Designing a nanobody against a bacterial ABM domain-containing protein

The target is a bacterial ABM domain-containing protein: MFIVANRIPVAVDWQDEFENRFRQRVGQIDQQAGFVSMQILKPVSEGAPYIVFTSWQDEAAFEAWVQSEGFKLSHQNPLPKEAFTGRPMIEKHQVVIST

The starting nanobody, numbered sequentially rather than by an antibody scheme, is: QVQLVESGGALVQPGGSLRLSCAASGFTVSDYNMRWYRQAPGKEREWVAAIGSSSGVITYEDSVKGRFTISRDDARNTVYLQMNSLKPEDTAVYYCAAIDYSLIYVFGSEDEYYHWGQGTQVTVSS

Folding the sequences together gives this model.
Amino acid sequence: MFIVANRIPVAVDWQDEFENRFRQRVGQIDQQAGFVSMQILKPVSEGAPYIVFTSWQDEAAFEAWVQSEGFKLSHQNPLPKEAFTGRPMIEKHQVVIST
Amino acid sequence: QVQLVESGGALVQPGGSLRLSCAASGFTVSDYNMRWYRQAPGKEREWVAAIGSSSGVITYEDSVKGRFTISRDDARNTVYLQMNSLKPEDTAVYYCAAIDYSLIYVFGSEDEYYHWGQGTQVTVSS
Repeated sequence: MFIVANRIPVAVDWQDEFENRFRQRVGQIDQQAGFVSMQILKPVSEGAPYIVFTSWQDEAAFEAWVQSEGFKLSHQNPLPKEAFTGRPMIEKHQVVIST
Repeated sequence: QVQLVESGGALVQPGGSLRLSCAASGFTVSDYNMRWYRQAPGKEREWVAAIGSSSGVITYEDSVKGRFTISRDDARNTVYLQMNSLKPEDTAVYYCAAIDYSLIYVFGSEDEYYHWGQGTQVTVSS
């Protein structure tokens, strides 16, 4: 199982709109071959970013999603730059232990 | 600052071969989905090949599959496109691109997700 975690520092005034954007787009990624799950993690620690946490059957499934029309449509209307307090950072992981 | 510099474009005869290079600075090519695009005169820019981050999953546009090979040299921070059995319809400016997935939620257009090189001209004619 292949994990993509996008760490996104969202300004307090924009957090509700950020979350609403994902609620409106869940259906497109759900239809992608090899998609397992998506979780939007809200920070509970001061200064921590949101995490868009996605799970895929393998890395090839994630790369196919990035090239898809559904991906393009999901990312056409981003929030303005002032909604973010810093640069997002993407991390990729292979699950090696699962219980 | 992120920079991509393509090289290796030339005039070649049909059936010939070329190797394009894309030297990157300001980022590590293995952290990105690296792609080649091309734009023929009067046509829209079209995707040609991609090499995914980390494990390097490779994909090709159907018309180049079996003729073109994308590869990555992490030590030189460079991506290559080996083009064999070249045809006149392969004539185009070839662009290297890097997709920054982390910027997708920050910026609004495809141009802001992609870092682009200046392009290198490939001409296939007798």

All structures and outcomes here are computed predictions, not laboratory measurements.

What happens when the nanobody receives G52Y in its CDR2 loop and Y105H in CDR3? The starting design has no reliable placement on the target, so neither original residue has contacts to cite.

Prediction: The variant ranks worse. It cannot be placed reliably either, so contacts offer no explanation. The starting design remains the template, the best design so far and the base for further replacements.

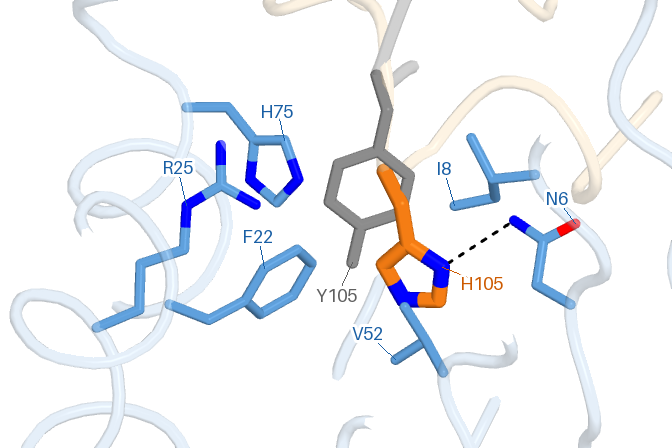
Y105H near target Asn6, Phe22 and His75, with the old side chain gray, the new one orange and target residues blue. The close-ups each come from a single predicted structure, whose polar contacts are dashed; some don't hold up in repeat predictions, and the text doesn't count them.

How do G52R and S54H fare, putting larger polar side chains at two CDR2 positions whose partners are unknown?

Prediction: The pair is expected to reduce affinity, and the template stays. The binding mode is still uncertain, leaving the cause open.

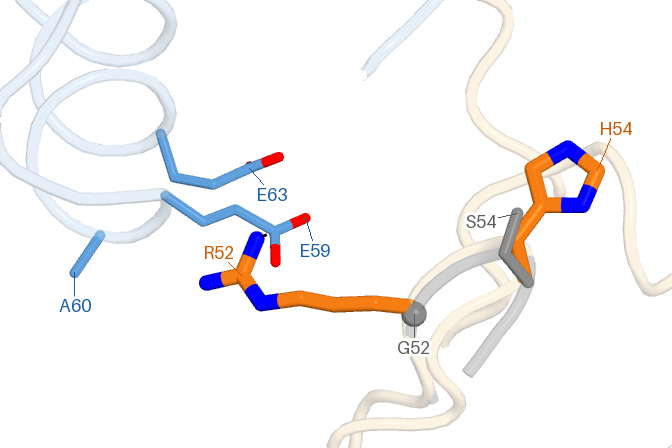
G52R and S54H near target Glu59, Ala60 and Glu63, with the old binder laid onto the new pose.

What about N33R in CDR1 together with Y105F, G108L and E112D in CDR3? Again, the old residues have no dependable contacts.

Prediction: This variant ranks better and becomes the template. A defined interface appears, with binder Phe105 nestled among target Asn6, Phe22, Ile29, Met38, Val52, Thr54 and Trp65, its backbone hydrogen-bonded to target His75. Binder Arg33 forms a salt bridge with target Glu63 and a hydrogen bond with Gln67. Binder Leu108 rests against target Lys81 and Phe84, while binder Asp112 pairs with that lysine's charge. The largely hydrophobic pocket may prefer a ring without tyrosine's hydroxyl, although no single replacement can take the credit.

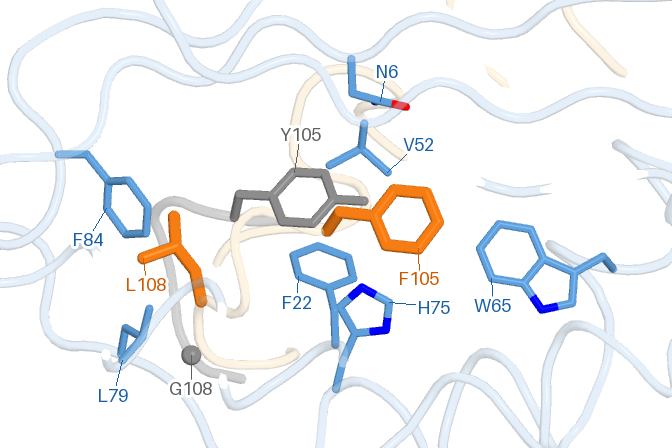
Y105F and G108L near target Phe22, Trp65 and Phe84, with the old binder laid onto the new pose.

What follows from I99L and F105W? Binder Ile99 has no consistent partner, while Phe105 occupies the pocket just described.

Prediction: The combination is expected to enhance affinity and is carried forward. Binder Leu99 reaches target Phe71, and binder Trp105 keeps most pocket contacts, trading target Thr54 for packing against His75. Elsewhere, some contacts with target Gln67, Asn6 and Lys81 disappear. Leucine's different branching, the larger ring or both may more than compensate.

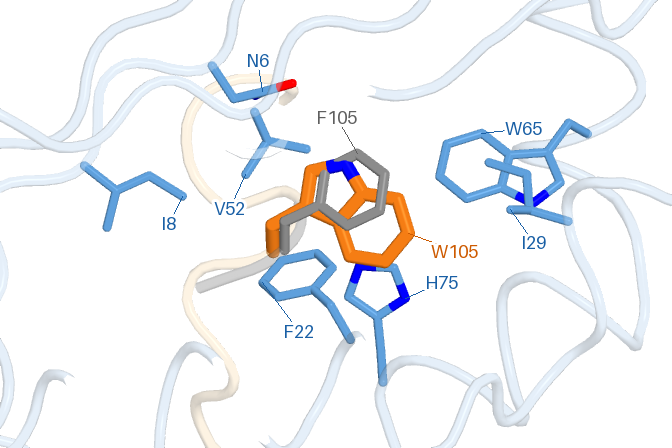
F105W among target Asn6, Phe22, Ile29, Val52, Trp65 and His75.

How does the template respond to A50H, S55G, F107V and L108F? Binder Phe107 lies against target Phe18, Arg21, Phe22, Pro78 and Leu79, sharing a backbone hydrogen bond with the last. Binder Ala50, Ser55 and Leu108 only graze the target.

Prediction: The variant ranks far worse and is dropped, with no trustworthy binding mode. Valine may be too short at 107, or the bulkier residues at 50 and 108 may crowd the interface.

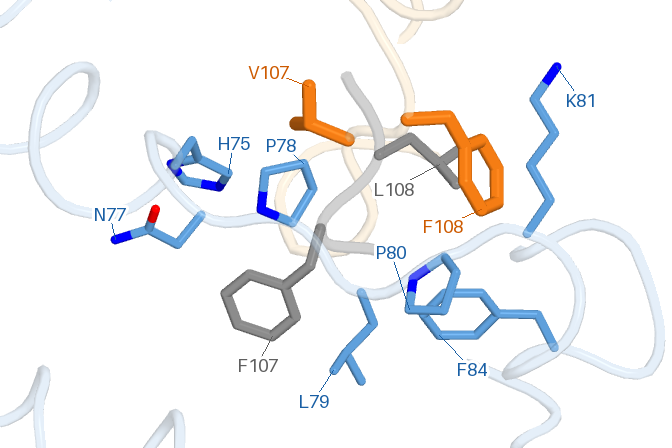
F107V and L108F beside target His75, Pro78, Leu79 and Phe84.

What is the effect of T59L, L99I, W105Q and F107M? Binder Thr59 brushes target Gln67, binder Leu99 meets target Phe71, and the binder's Trp105 and Phe107 cover the pocket and its neighboring patch.

Prediction: These replacements are expected to reduce affinity sharply. The nanobody can no longer be placed with confidence. Polar glutamine in a hydrophobic pocket is a plausible cause, though the other changes may contribute.

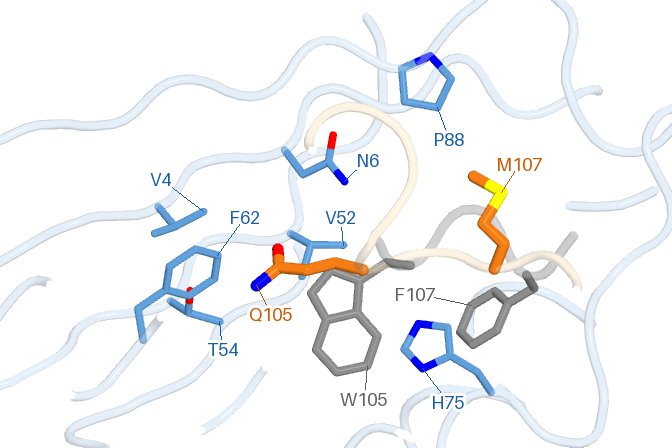
W105Q and F107M with target Asn6, Val52, Phe62 and His75.

Where do S54R, Y101M, W105K and V106L lead? Alongside the pocket residue, they alter binder Tyr101, which contacts target Phe62, Ile90 and Lys92 and hydrogen-bonds to Glu63 and, through its backbone, Asn6. Binder Val106 sits against target Ile8, Phe84 and Pro88, and binder Ser54 skims target Glu59.

Prediction: The result ranks far worse, and its position on the target is unresolved. Burying lysine's charge would probably be costly, as might losing tyrosine's ring and hydroxyl.

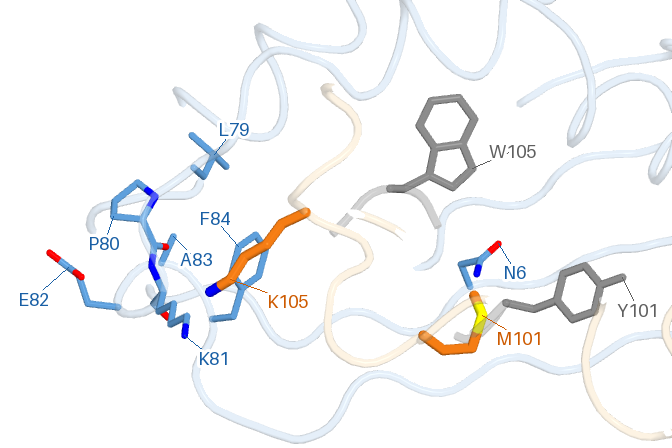
W105K and Y101M near target Asn6, Leu79 and Phe84, with the variant laid onto the earlier design's pose.

What if L99Y and W105G come together? One enlarges the side chain facing target Phe71, and the other removes the side chain in the pocket.

Prediction: The pair is expected to reduce affinity greatly, and no convincing complex emerges. Glycine would presumably leave the pocket empty, while tyrosine may not fit where leucine does.

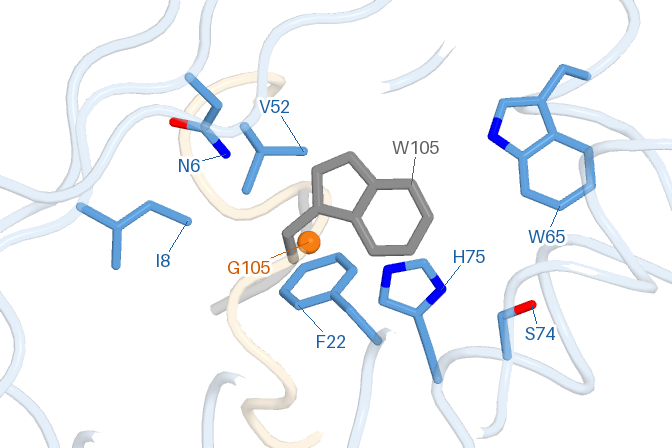
W105G amid target Asn6, Phe22, Val52 and Trp65.

How about S53Y, V57M, L103V and D112A? Binder Ser53 hydrogen-bonds to target Lys92, and binder Val57 leans on target Ala60 and Glu63. Binder Leu103 meets target Pro88, while binder Asp112 now only just reaches target Lys81.

Prediction: This set ranks far worse and loses the defined binding mode, even with the pocket tryptophan retained. Extra bulk in CDR2 could crowd the target's helix, but the contacts do not identify a cause.

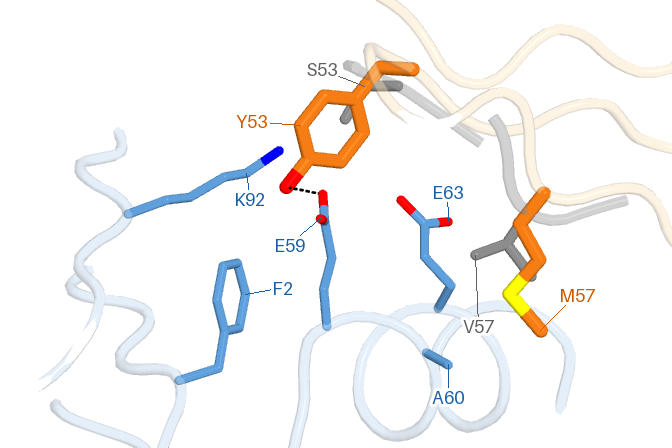
S53Y and V57M beside target Glu59, Ala60, Glu63 and Lys92.

What comes of S53Y, Y101I, W105S and F107W? These alter the binder serine bonded to target Lys92 and the aromatic residues that contact target Phe62, Trp65 and Phe18, respectively.

Prediction: The variant ranks far worse, with no dependable placement. Losing the rings at 101 and 105 probably removes packing that a larger ring at 107 cannot restore.

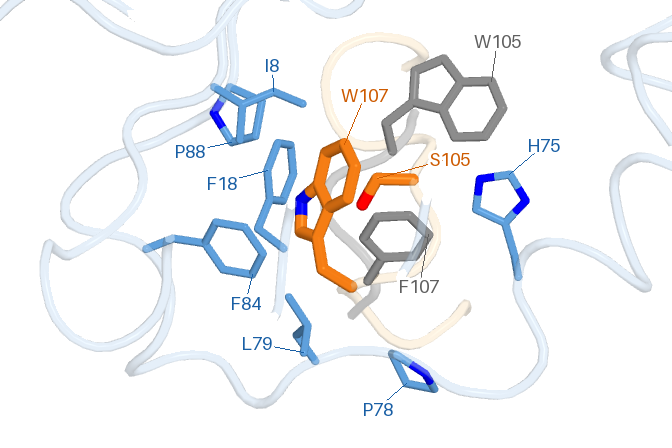
F107W and W105S near target Ile8, Phe18, His75 and Leu79.

What do R33D, L99I, W105Y and V106M do? Binder Arg33 makes the salt bridge to target Glu63 and also contacts Val66 and Gln67. The other three positions engage target Phe71, the pocket and the patch around target Ile8, respectively.

Prediction: They are expected to reduce affinity substantially, so the template is unchanged. Binder Asp33 makes only glancing contact with target Glu63, probably because like charges repel, and binder Tyr101 loses its hydrogen bond to that glutamate. Binder Ile99 lets go of target Phe71, and binder Met106 of target Ile8. Binder Tyr105 stays in the pocket but loses target Ile29, Met38, Trp65 and His75, consistent with a poorly accommodated hydroxyl.

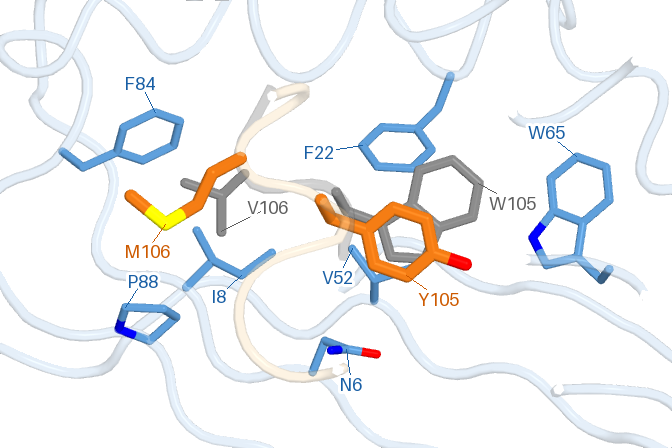
W105Y and V106M among target Ile8, Phe22, Trp65 and Phe84.

How do R35S, S53E, I104L and F107L compare with the template? Binder Arg35 hydrogen-bonds to target Gln67 and the Val66 backbone, and binder Ser53 to target Lys92. Binder Ile104 touches target Asn6, Phe62, Trp65 and Phe71, while binder Phe107 covers the patch around target Phe18.

Prediction: The variant ranks about the same and is not adopted. Binder Glu53 gains a salt bridge with target Lys92, while binder Ser35 has no lasting partner. Binder Leu104 retains target Phe62 and Phe71, and binder Leu107 meets target His75 and Pro78. The new charge pair may offset the lost contacts.

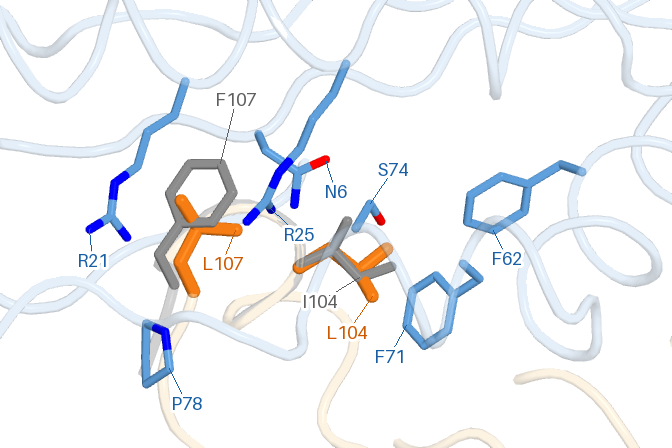
F107L and I104L near target Arg21, Phe62, Phe71 and Pro78.

What happens with R33N, W105F, L108G and S109N? Binder Arg33 holds the salt bridge to target Glu63, binder Trp105 fills the pocket, and binder Leu108 and Ser109 lightly brush the target loop around Pro78.

Prediction: This combination is expected to enhance affinity and becomes the template. Binder Asn33 hydrogen-bonds to target Glu63 and Gln67, and binder Phe105 keeps the pocket contacts except target Ile29 and Met38. In CDR2, Ala50 and the Gly52 backbone engage target Gln67, and binder Ser54 bonds to target Glu59, although some other contacts with target Gln67 and Lys92 go. The shorter side chain at 33 may let CDR2 settle against the helix, but its effect is not isolated.

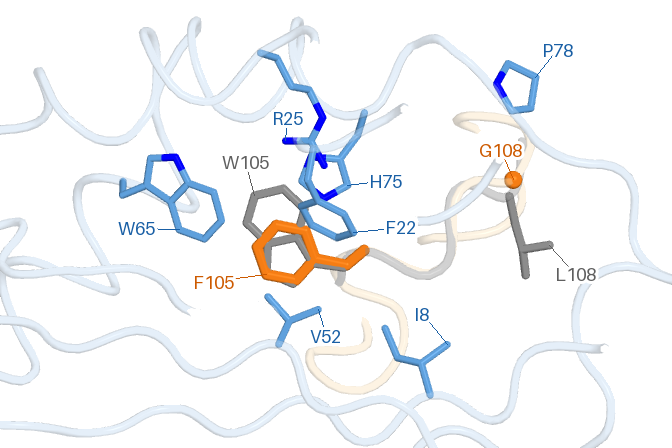
W105F and L108G with target Phe22, Trp65, His75 and Pro78.

How does this template take S54H, V57K, S102W and I104L? Binder Ser54 and Val57 contact the target helix between Glu59 and Gln67. Binder Ser102 lies against target Met89 and Ile90, and binder Ile104 against the target's aromatic cluster around Trp65.

Prediction: The variant ranks far worse and cannot be positioned reliably. Since I104L is tolerated in an earlier combination, suspicion falls more on the larger residues at 54, 57 and 102.

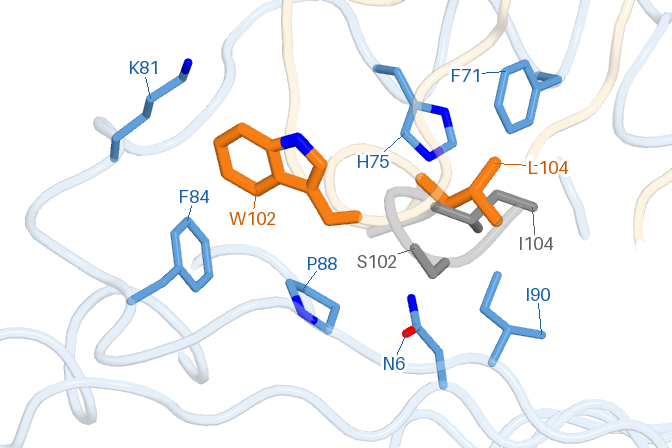
I104L and S102W near target Asn6, Phe71, Pro88 and Ile90.

What about I104Q and Y113L? Binder Ile104 contacts target Asn6, Phe62, Trp65 and Phe71, and binder Tyr113 rests on target His75.

Prediction: The pair is expected to reduce affinity and is set aside. Binder Gln104 keeps only target Phe71, and binder Phe105 loses target Trp65. Binder Leu113 retains target His75 and adds Phe71, so polar glutamine beside the aromatic cluster seems the likelier problem.

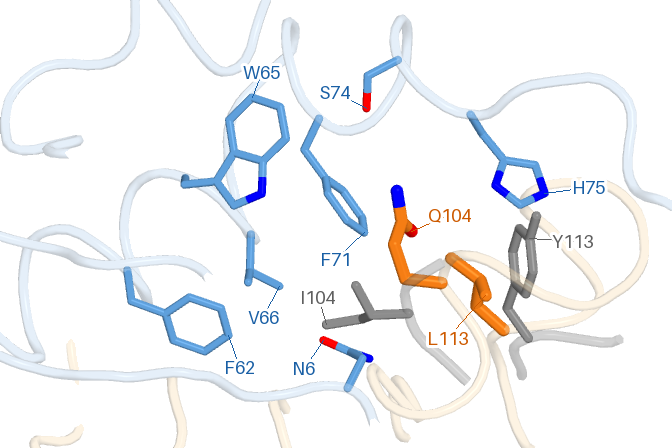
I104Q and Y113L beside target Phe62, Trp65, Phe71 and His75.

What results from G52E, S53G, S54G and F107T? The binder's Gly52 backbone, Ser53 and Ser54 hydrogen-bond to target Gln67, Glu63 and Glu59, respectively, while binder Phe107 still covers its mostly hydrophobic patch.

Prediction: This variant ranks far worse, with no clear binding mode. Likely reasons include removing the serine hydroxyls, adding negative charge near an acidic helix and putting a small polar residue at 107.

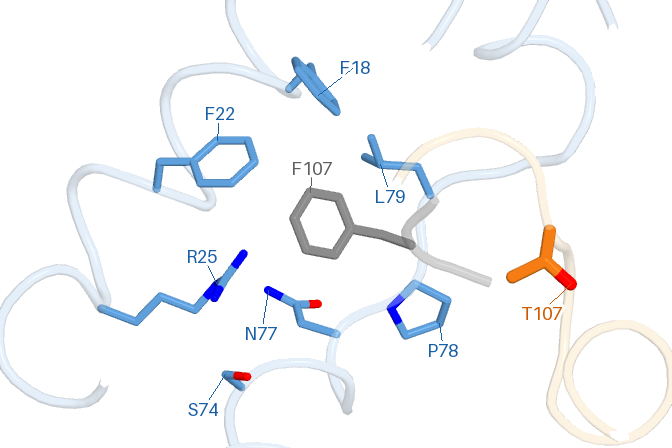
F107T near target Phe18, Phe22 and Leu79, with the variant laid onto the earlier design's pose.

The best design overall is the template produced by R33N, W105F, L108G and S109N: QVQLVESGGALVQPGGSLRLSCAASGFTVSDYNMRWYRQAPGKEREWVAAIGSSSGVITYEDSVKGRFTISRDDARNTVYLQMNSLKPEDTAVYYCAALDYSLIFVFGNEDDYYHWGQGTQVTVSS

It differs from the start by I99L, Y105F, S109N and E112D and ranks far better, with moderate confidence in its predicted interface.

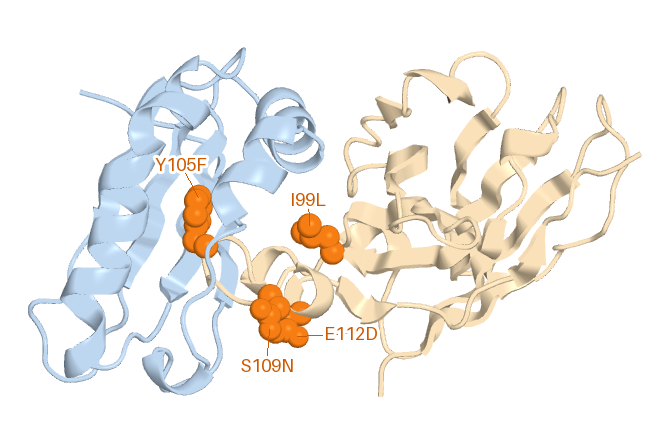
The final complex, with the target pale blue, the binder pale orange and side chains that differ from the start as orange spheres.

The predictions favor a binder whose CDR3 carries a largely hydrophobic interface. Position 105 suits phenylalanine or tryptophan, in the pocket lined by target Phe22, Val52 and Trp65. Around it, binder Leu99, Ile104, Val106 and Phe107 supply nonpolar packing, and Tyr101 combines packing with hydrogen bonds. Leucine appears tolerable at 104 and 107 in one combination. Along the target helix bearing Glu59, Glu63 and Gln67, the predictions favor compact residues and hydrogen bonding, as with binder Asn33, Gly52, Ser53, Ser54 and Val57.

They disfavor polar, charged or tiny residues at binder position 105, glutamine at 104, negative charge at 33 and bulky additions to CDR2. Every variant combines replacements, so these preferences are inferences from recurring patterns and modelled contacts.